# Reading a minibinder's interface with an ABM domain

The binder covers a mostly helical surface of a bacterial ABM domain-containing protein, where hydrophobic side chains lie among polar and charged ones beside a short loop.

Target sequence: MFARVRITSGVPEKIDDGIRHFRENVVASYKDVAGFKGAYLLVNRKNGKVVGITLWDAEDNMRATEKASEQLRAAGSQVVSGTTPPPEEYEVVVQP

Starting minibinder, 63 residues: SNNPYLSRKQQVGIILHFVAILYKQTGSVEEAARKLAKRFNKDYVKEAARIFEKHGGKDDYLP

Computed backbone of the complex, before any changes:
């Protein structure tokens, strides 16, 4: 299993809008894509950091969504008035 | 129908990438468009599918 991780430094007051964008646009976009295994959005309401994690059954299925994920990331950064460094990609080696 | 977070141009661009992804998985632009129309504006899906087909099945063209 593979993960794409994006960390956004946003404005705390806009986090709820960021959560809605993730639910309505990001997760919804991946539902019918083969290989999509789920997602997590983590928020720190004190400092406005948001961590988006998408999970994939294979590296190739994760890489196939790179262009789409960048467009969704750009919209998400705008929603929270934030900045997002390039994503990091990981193999999931422990999942309880 | 209305998306408070994405402009029309952003939506068509995102949908175009998903048309390409789903076409690679199904072999069918029609099936890709049908699936996407469940979650995206149908006019924007139709526009993205037209762009995808006009540009030889590529998703690097934006409106």
């Amino acid at each position: 299993m593979f993960a794409r991780v994006r960390i956004t430094s946003g404005v705390p007051e806009k986090i709820d809008d960021g959560i809605r964008h993730f639910r309505e646009n990001v997760v919804a976009s991946y539902k019918d894509v083969a290989g999509f295994k789920g997602a997590y959005l983590l928020v720190n309401r004190k400092n406005g950091k948001v961590v988006g994690i998408t999970l994939w059954d294979a590296e190739d299925n994760m890489r196939a969504t790179e262009k789409a994920s960048e467009q969704l990331r750009a919209a998400g950064s705008q929603v929270v008035s934030g900045t997002t460094p390039p994503p990091e990609e990981y193999e999931v080696v422990v999942q309880p | 129908s209305n998306n408070p977070y994405l402009s029309r141009k952003q939506q068509v661009g995102i949908i175009l990438h998903f048309v390409a992804i789903l076409y690679k998985q199904t072999g069918s632009v029609e099936e890709a468009a049908r699936k996407l129309a469940k979650r995206f504006n149908k006019d924007y899906v139709k526009e993205a599918a037209r762009i995808f087909e006009k540009h030889g099945g590529k998703d690097d063209y934006l409106p």

Every structure, gain, loss and tie here is computed rather than measured. Each candidate is made from the baseline, the best design so far, which stays in place until something beats it.

## F40→Q

Binder loop residue F40 rests against target S29. What consequence does F40→Q have for binding?

Prediction: Essentially none. Q40 hydrogen-bonds to S29, so a polar contact can apparently replace the ring's packing.

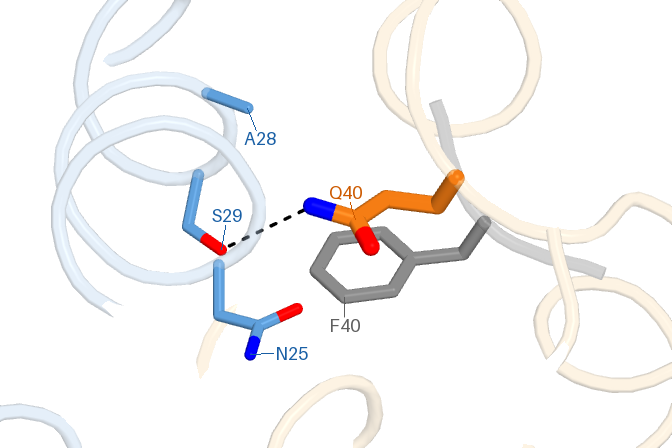
F40→Q, with the old side chain gray, the new one orange, and target N25, A28 and S29 blue. Each close-up shows one of several predicted models, with close polar atoms joined by dashes; some don't hold up in repeat predictions, and the text doesn't count them.

## Q25→F

Q25, in the binder's first helix, touches target A34 and hydrogen-bonds to its backbone. What happens if we go with Q25→F?

Prediction: Binding gets weaker. No reliable pose emerges, but phenylalanine's side chain cannot make that hydrogen bond, a likely cost.

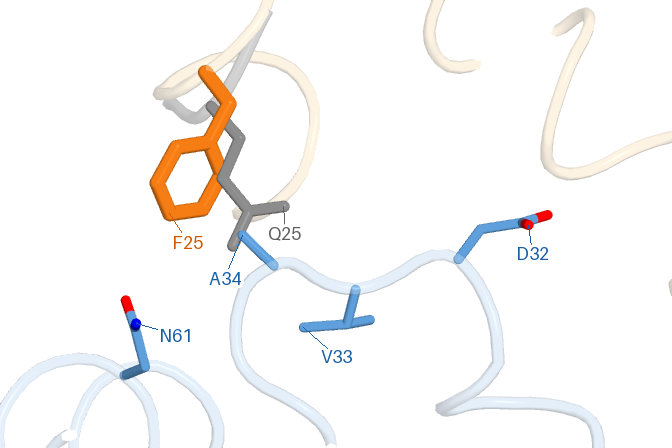
Q25→F beside target D32, V33, A34 and N61.

## Q10→E and K46→R

The binder's first-helix Q10 grazes target A75 and Q78; its third-helix K46 makes no lasting contact. Where does Q10→E with K46→R land relative to the baseline?

Prediction: On par. E10 brushes target Q71, which gains hydrogen bonds to binder H17 and the I14 backbone, while R46 remains unengaged. Both mutated positions seem peripheral.

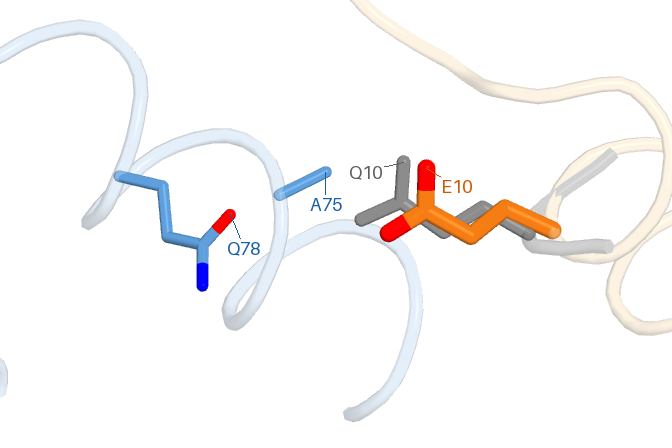
Q10→E beside target A75 and Q78.

## Q25→N

Binder Q25 reaches target A34 with its amide. Does Q25→N make the binder less effective?

Prediction: Yes, less effective. N25 only skims A34. With one methylene fewer, its amide probably falls short of the backbone.

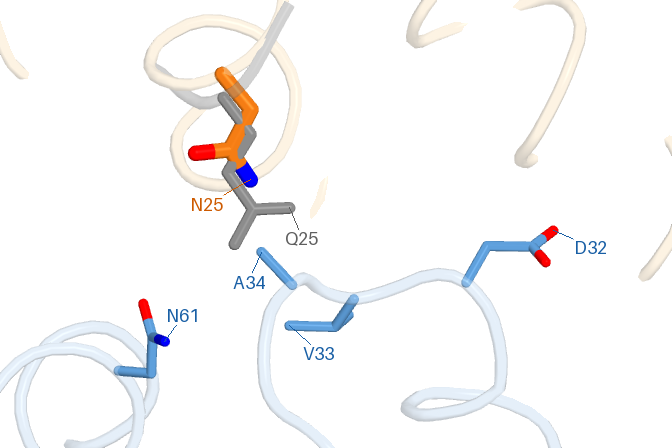
Q25→N beside target D32, V33, A34 and N61.

## F18→E

F18, in the binder's first helix, nestles among target S29, Y30, V33, A68 and L72. With F18→E, would the complex be more or less stable?

Prediction: Far less stable. The binder cannot be placed reliably, plausibly because burying a charge in this largely hydrophobic patch is costly.

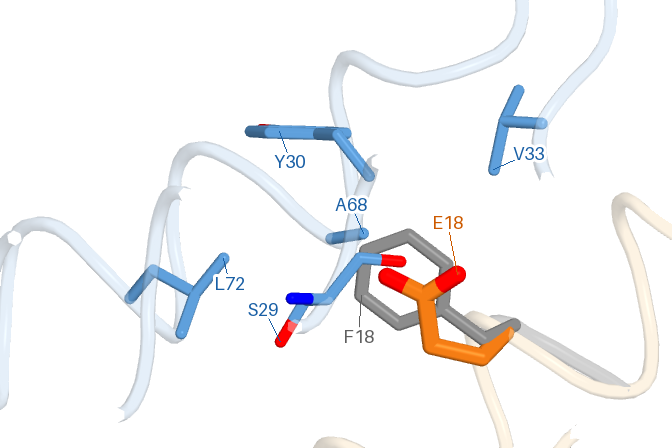
F18→E laid onto the baseline's pose, beside target S29, Y30, V33, A68 and L72.

## R39→H

R39, in the binder's second helix, lies against target A28 and K31 and forms a salt bridge with D32. Is R39→H a help, a hindrance, or neither?

Prediction: Neither, really. H39 keeps only the A28 contact, suggesting the salt bridge is dispensable.

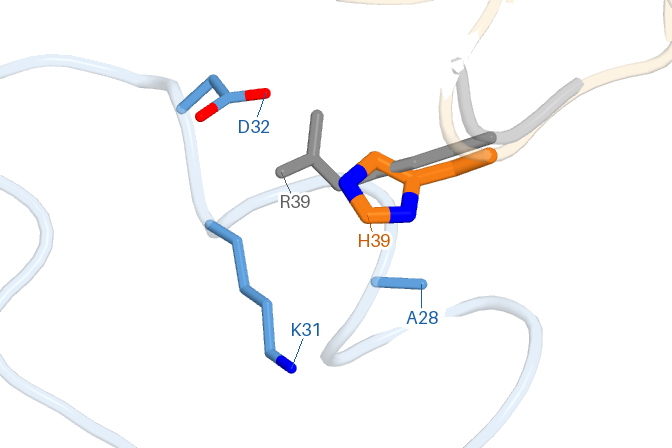
R39→H beside target A28, K31 and D32.

## F18→Y and K35→R

Binder F18 fills the hydrophobic patch, and second-helix K35 leans on target D32. What do F18→Y and K35→R together do to binding?

Prediction: It becomes much weaker, with no dependable pose. Burying tyrosine's hydroxyl may be the problem, though neither mutation is tested alone.

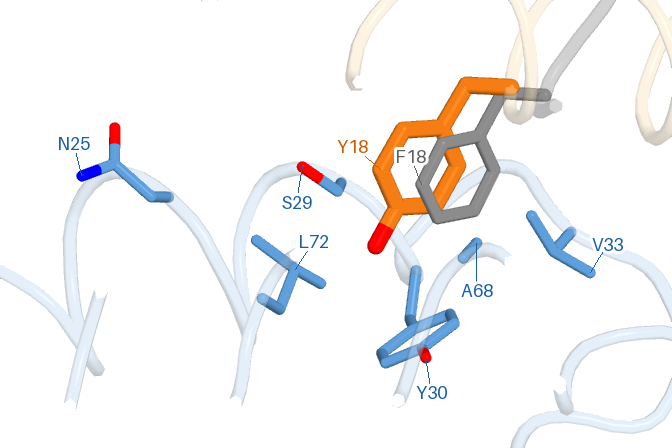
F18→Y beside target N25, S29, Y30, V33, A68 and L72.

## Q25→V and R39→N

Binder Q25 holds target A34, while binder R39 meets A28, K31 and D32. What happens with Q25→V and R39→N?

Prediction: Binding weakens. V25 has no steady partner, and N39 retains only A28. Since histidine at 39 is tolerated with the same lone contact, the lost A34 bond is the likelier cause.

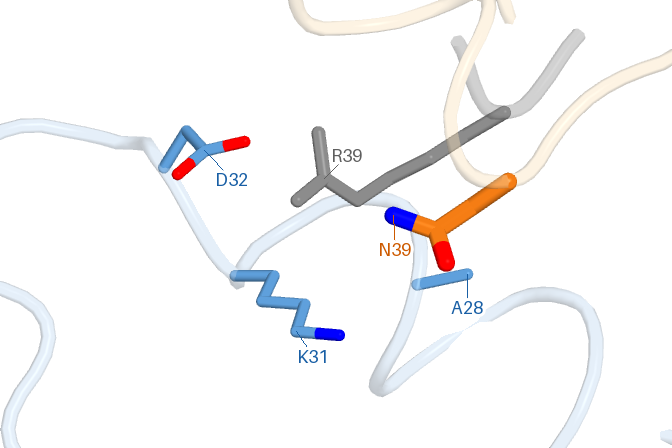
R39→N beside target A28, K31 and D32.

## L6→E and I14→P

The binder's loop residue L6 touches target N25; its first-helix I14 touches Q71 and L72. Where does L6→E with I14→P land?

Prediction: Far below the baseline, without a trustworthy pose. Proline may distort the helix, and glutamate may suit leucine's place poorly; their effects cannot be separated.

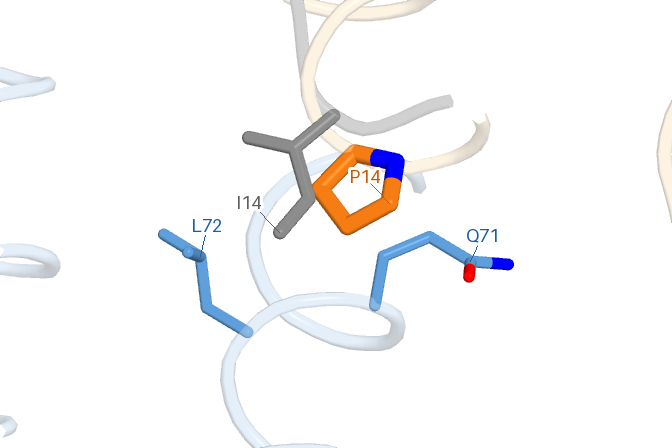
I14→P beside target Q71 and L72.

## L6→S and K35→T

Binder L6 and K35 contact target N25 and D32, respectively. Do L6→S and K35→T make binding less effective?

Prediction: Yes. T35 still touches D32, but S6 disengages, and binder N3 and Y5 lose hydrogen bonds to target N25 and D17. Leucine may help seat this loop.

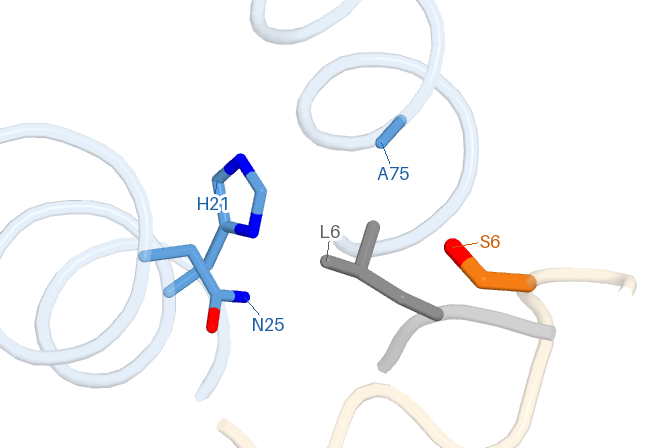
L6→S beside target H21, N25 and A75.

## I21→F

I21, in the binder's first helix, fits against target V33, A64 and T65. Would I21→F make the complex more or less stable?

Prediction: Much less stable. No convincing pose is found. Both side chains are hydrophobic, so the ring's size or shape probably does the damage.

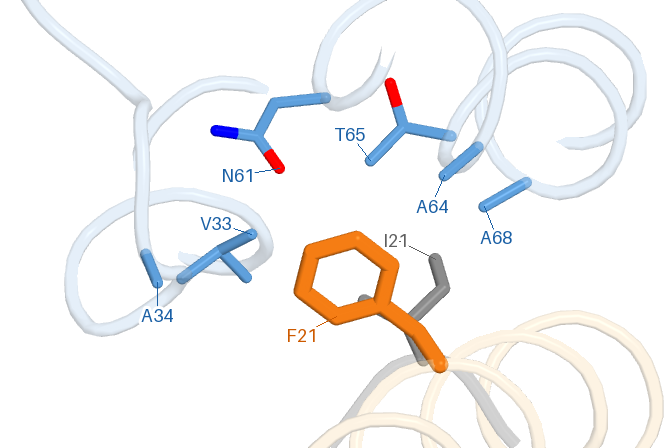
I21→F beside target V33, A34, N61, A64, T65 and A68.

## F18→Y and L22→A

Binder F18 occupies the hydrophobic patch, and L22, one turn along, shares its contact with target V33. What is your verdict on F18→Y with L22→A?

Prediction: A major hindrance, leaving the pose uncertain. Tyrosine at 18 again falls under suspicion, although alanine may also leave V33 less covered.

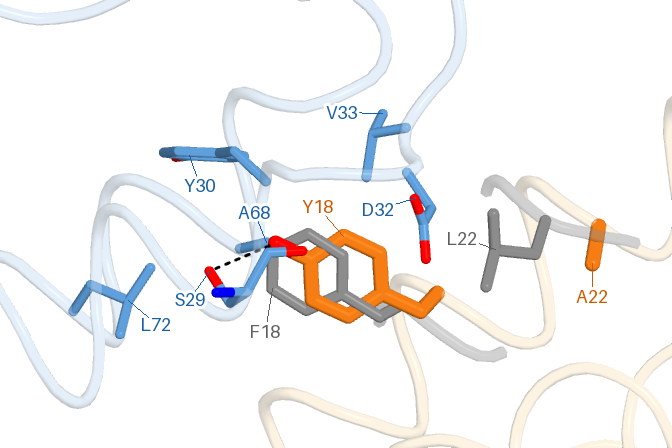
F18→Y and L22→A beside target S29, Y30, D32, V33, A68 and L72.

## L6→W

Binder L6 sits against target N25. What consequence does L6→W have?

Prediction: Binding becomes weaker. W6 spreads across target H21, N25, L72 and A75, but binder N3 and Y5 lose hydrogen bonds to target N25 and R20. The larger ring may gain contacts at its neighbors' expense.

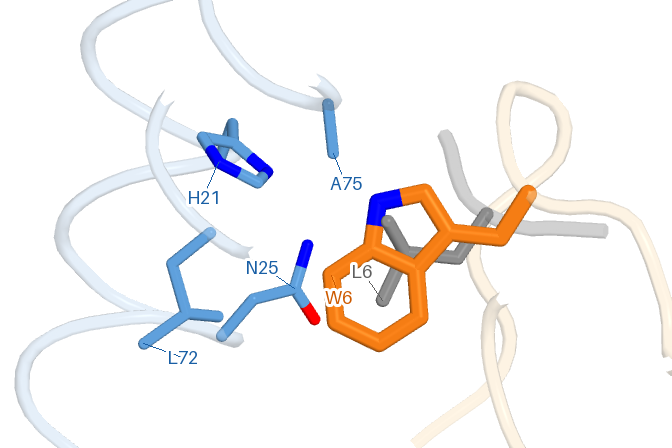
L6→W beside target H21, N25, L72 and A75.

## N3→G and I14→V

Binder loop residue N3 hydrogen-bonds to target N25, and binder I14 meets Q71 and L72. What happens if we choose N3→G and I14→V?

Prediction: Binding is roughly unchanged. G3 grazes target D17 and R20, while V14 keeps both of isoleucine's partners. A smaller branched side chain seems sufficient, and N3's bond optional.

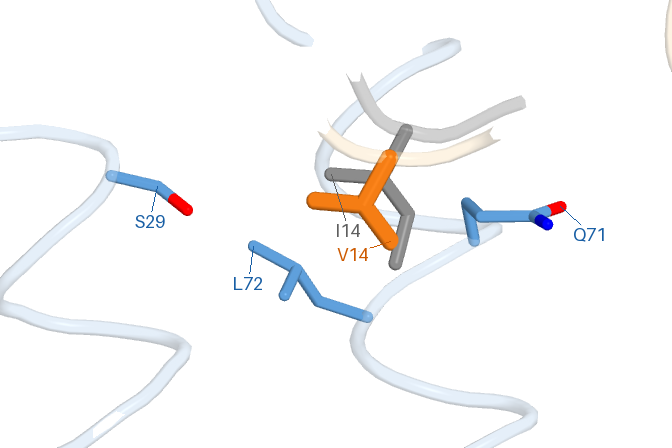
I14→V beside target S29, Q71 and L72.

## H17→S

H17, in the binder's first helix, rests on target K67 and A68. Where does H17→S land relative to the baseline?

Prediction: Far above it, making this the new baseline. S17 keeps A68 and hydrogen-bonds to target Q71. Elsewhere, binder L6 gains target A75, binder F40 gains N25, and binder K38 forms a salt bridge with D32, although N3 and Y5 shed some contacts. Replacing histidine may let the whole binder settle differently.

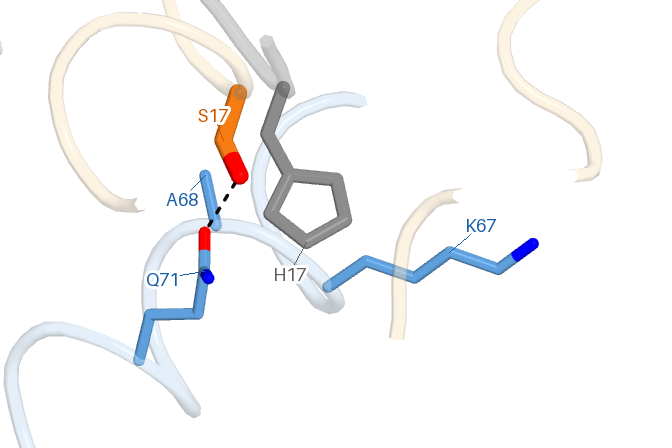
H17→S beside target K67, A68 and Q71.

## L6→N and I14→Q

Binder L6 now touches target A75, and binder I14 touches L72. Do L6→N and I14→Q render the binder less effective?

Prediction: Yes, less effective. N6 loses steady contact, while Q14 lies against target Q71 and L72 and hydrogen-bonds to the backbones of A68 and L72. Those bonds apparently cannot repay the loss of two hydrophobic side chains.

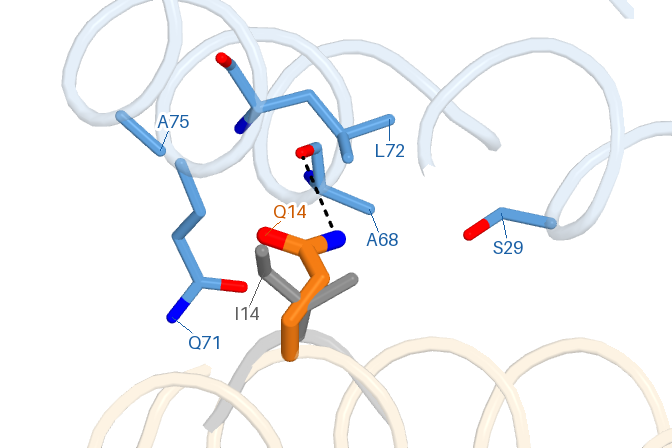
I14→Q beside target S29, A68, Q71, L72 and A75.

## S17→Q

Binder S17 touches target A68 and hydrogen-bonds to Q71. With S17→Q, would the complex be more or less stable?

Prediction: About equally stable. Q17 lies along target K67, A68 and Q71, and this broader packing may offset the lost bond.

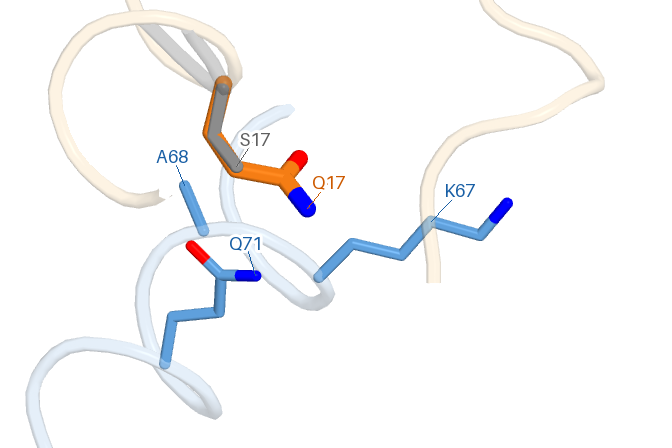
S17→Q beside target K67, A68 and Q71.

## S17→F

The baseline still has S17 against target A68 and Q71. Is S17→F a help, a hindrance, or neither?

Prediction: Neither. F17 covers target K67, A68 and Q71. Since a large nonpolar ring matches serine, neither smallness nor the hydrogen bond alone explains the advantage over histidine; the contacts leave that open.

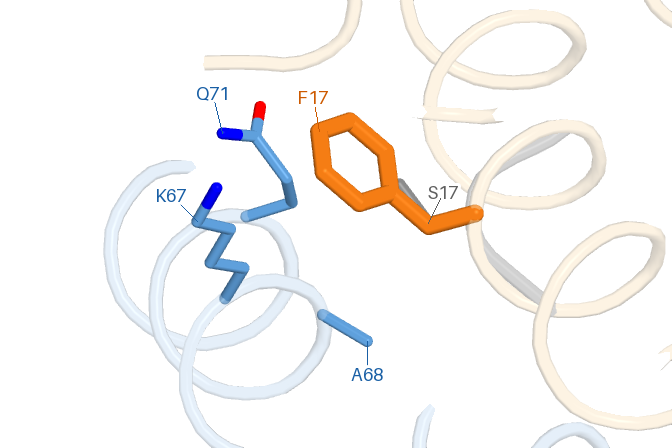
S17→F beside target K67, A68 and Q71.

## P4→S and F18→I

Binder loop residue P4 has no steady partner, while binder F18 contacts target S29, Y30, V33, A68 and L72. What consequence do P4→S and F18→I have?

Prediction: Binding becomes stronger, and both mutations are kept. S4 stays unengaged, and I18 touches just S29 and Y30. Binder D59 gains a salt bridge with target K67 as binder K38 loses its bridge to D32. Isoleucine may fit more comfortably, or serine may relax the loop; neither can take sole credit.

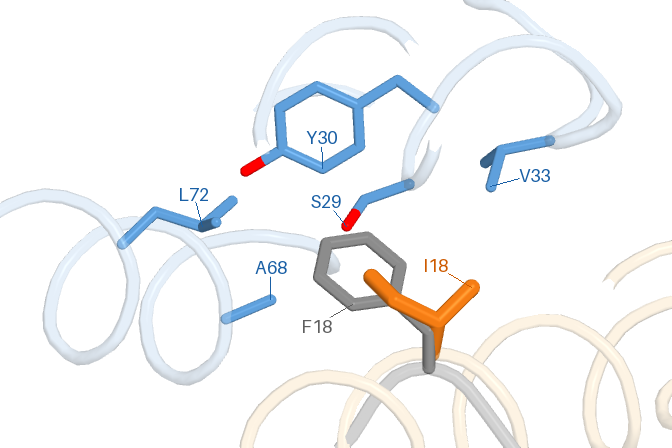
F18→I beside target S29, Y30, V33, A68 and L72.

## What this target wants

The best design carries P4→S, H17→S and F18→I. It is predicted to bind far better than the start, with a confidently modelled interface.

Final sequence: SNNSYLSRKQQVGIILSIVAILYKQTGSVEEAARKLAKRFNKDYVKEAARIFEKHGGKDDYLP

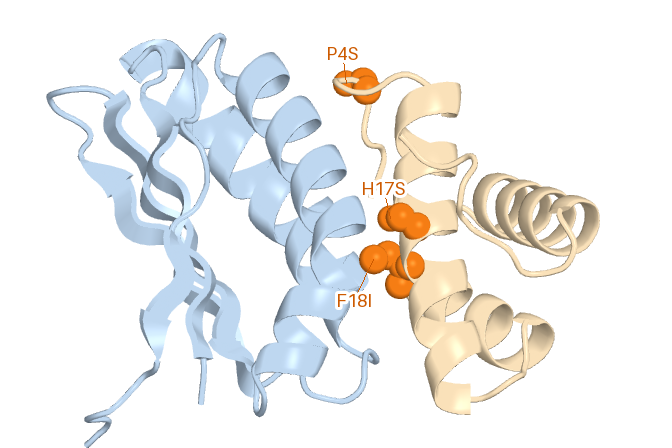
The final complex, with the target pale blue, the binder pale orange, and side chains that differ from the start as orange spheres.

The predictions favor a hydrophobic face on the binder's first helix: isoleucine or valine at 14 against target L72, I18 against S29 and Y30, and I21 and L22 around V33. They also favor glutamine at binder position 25, long enough to bond with the target's A34 backbone, and leucine at 6 near target A75. At binder position 17, serine, glutamine and phenylalanine all appear preferable to histidine. Positions 3, 10, 39, 40 and 46 each tolerate at least one replacement.

The predictions argue against glutamate at 18, phenylalanine at 21, tryptophan at 6 and giving up the backbone bond at 25. Paired mutations add more tentative warnings against tyrosine at 18, proline or glutamine at 14, and polar residues at 6. On this surface, they favor a good fit over simply touching more of the target.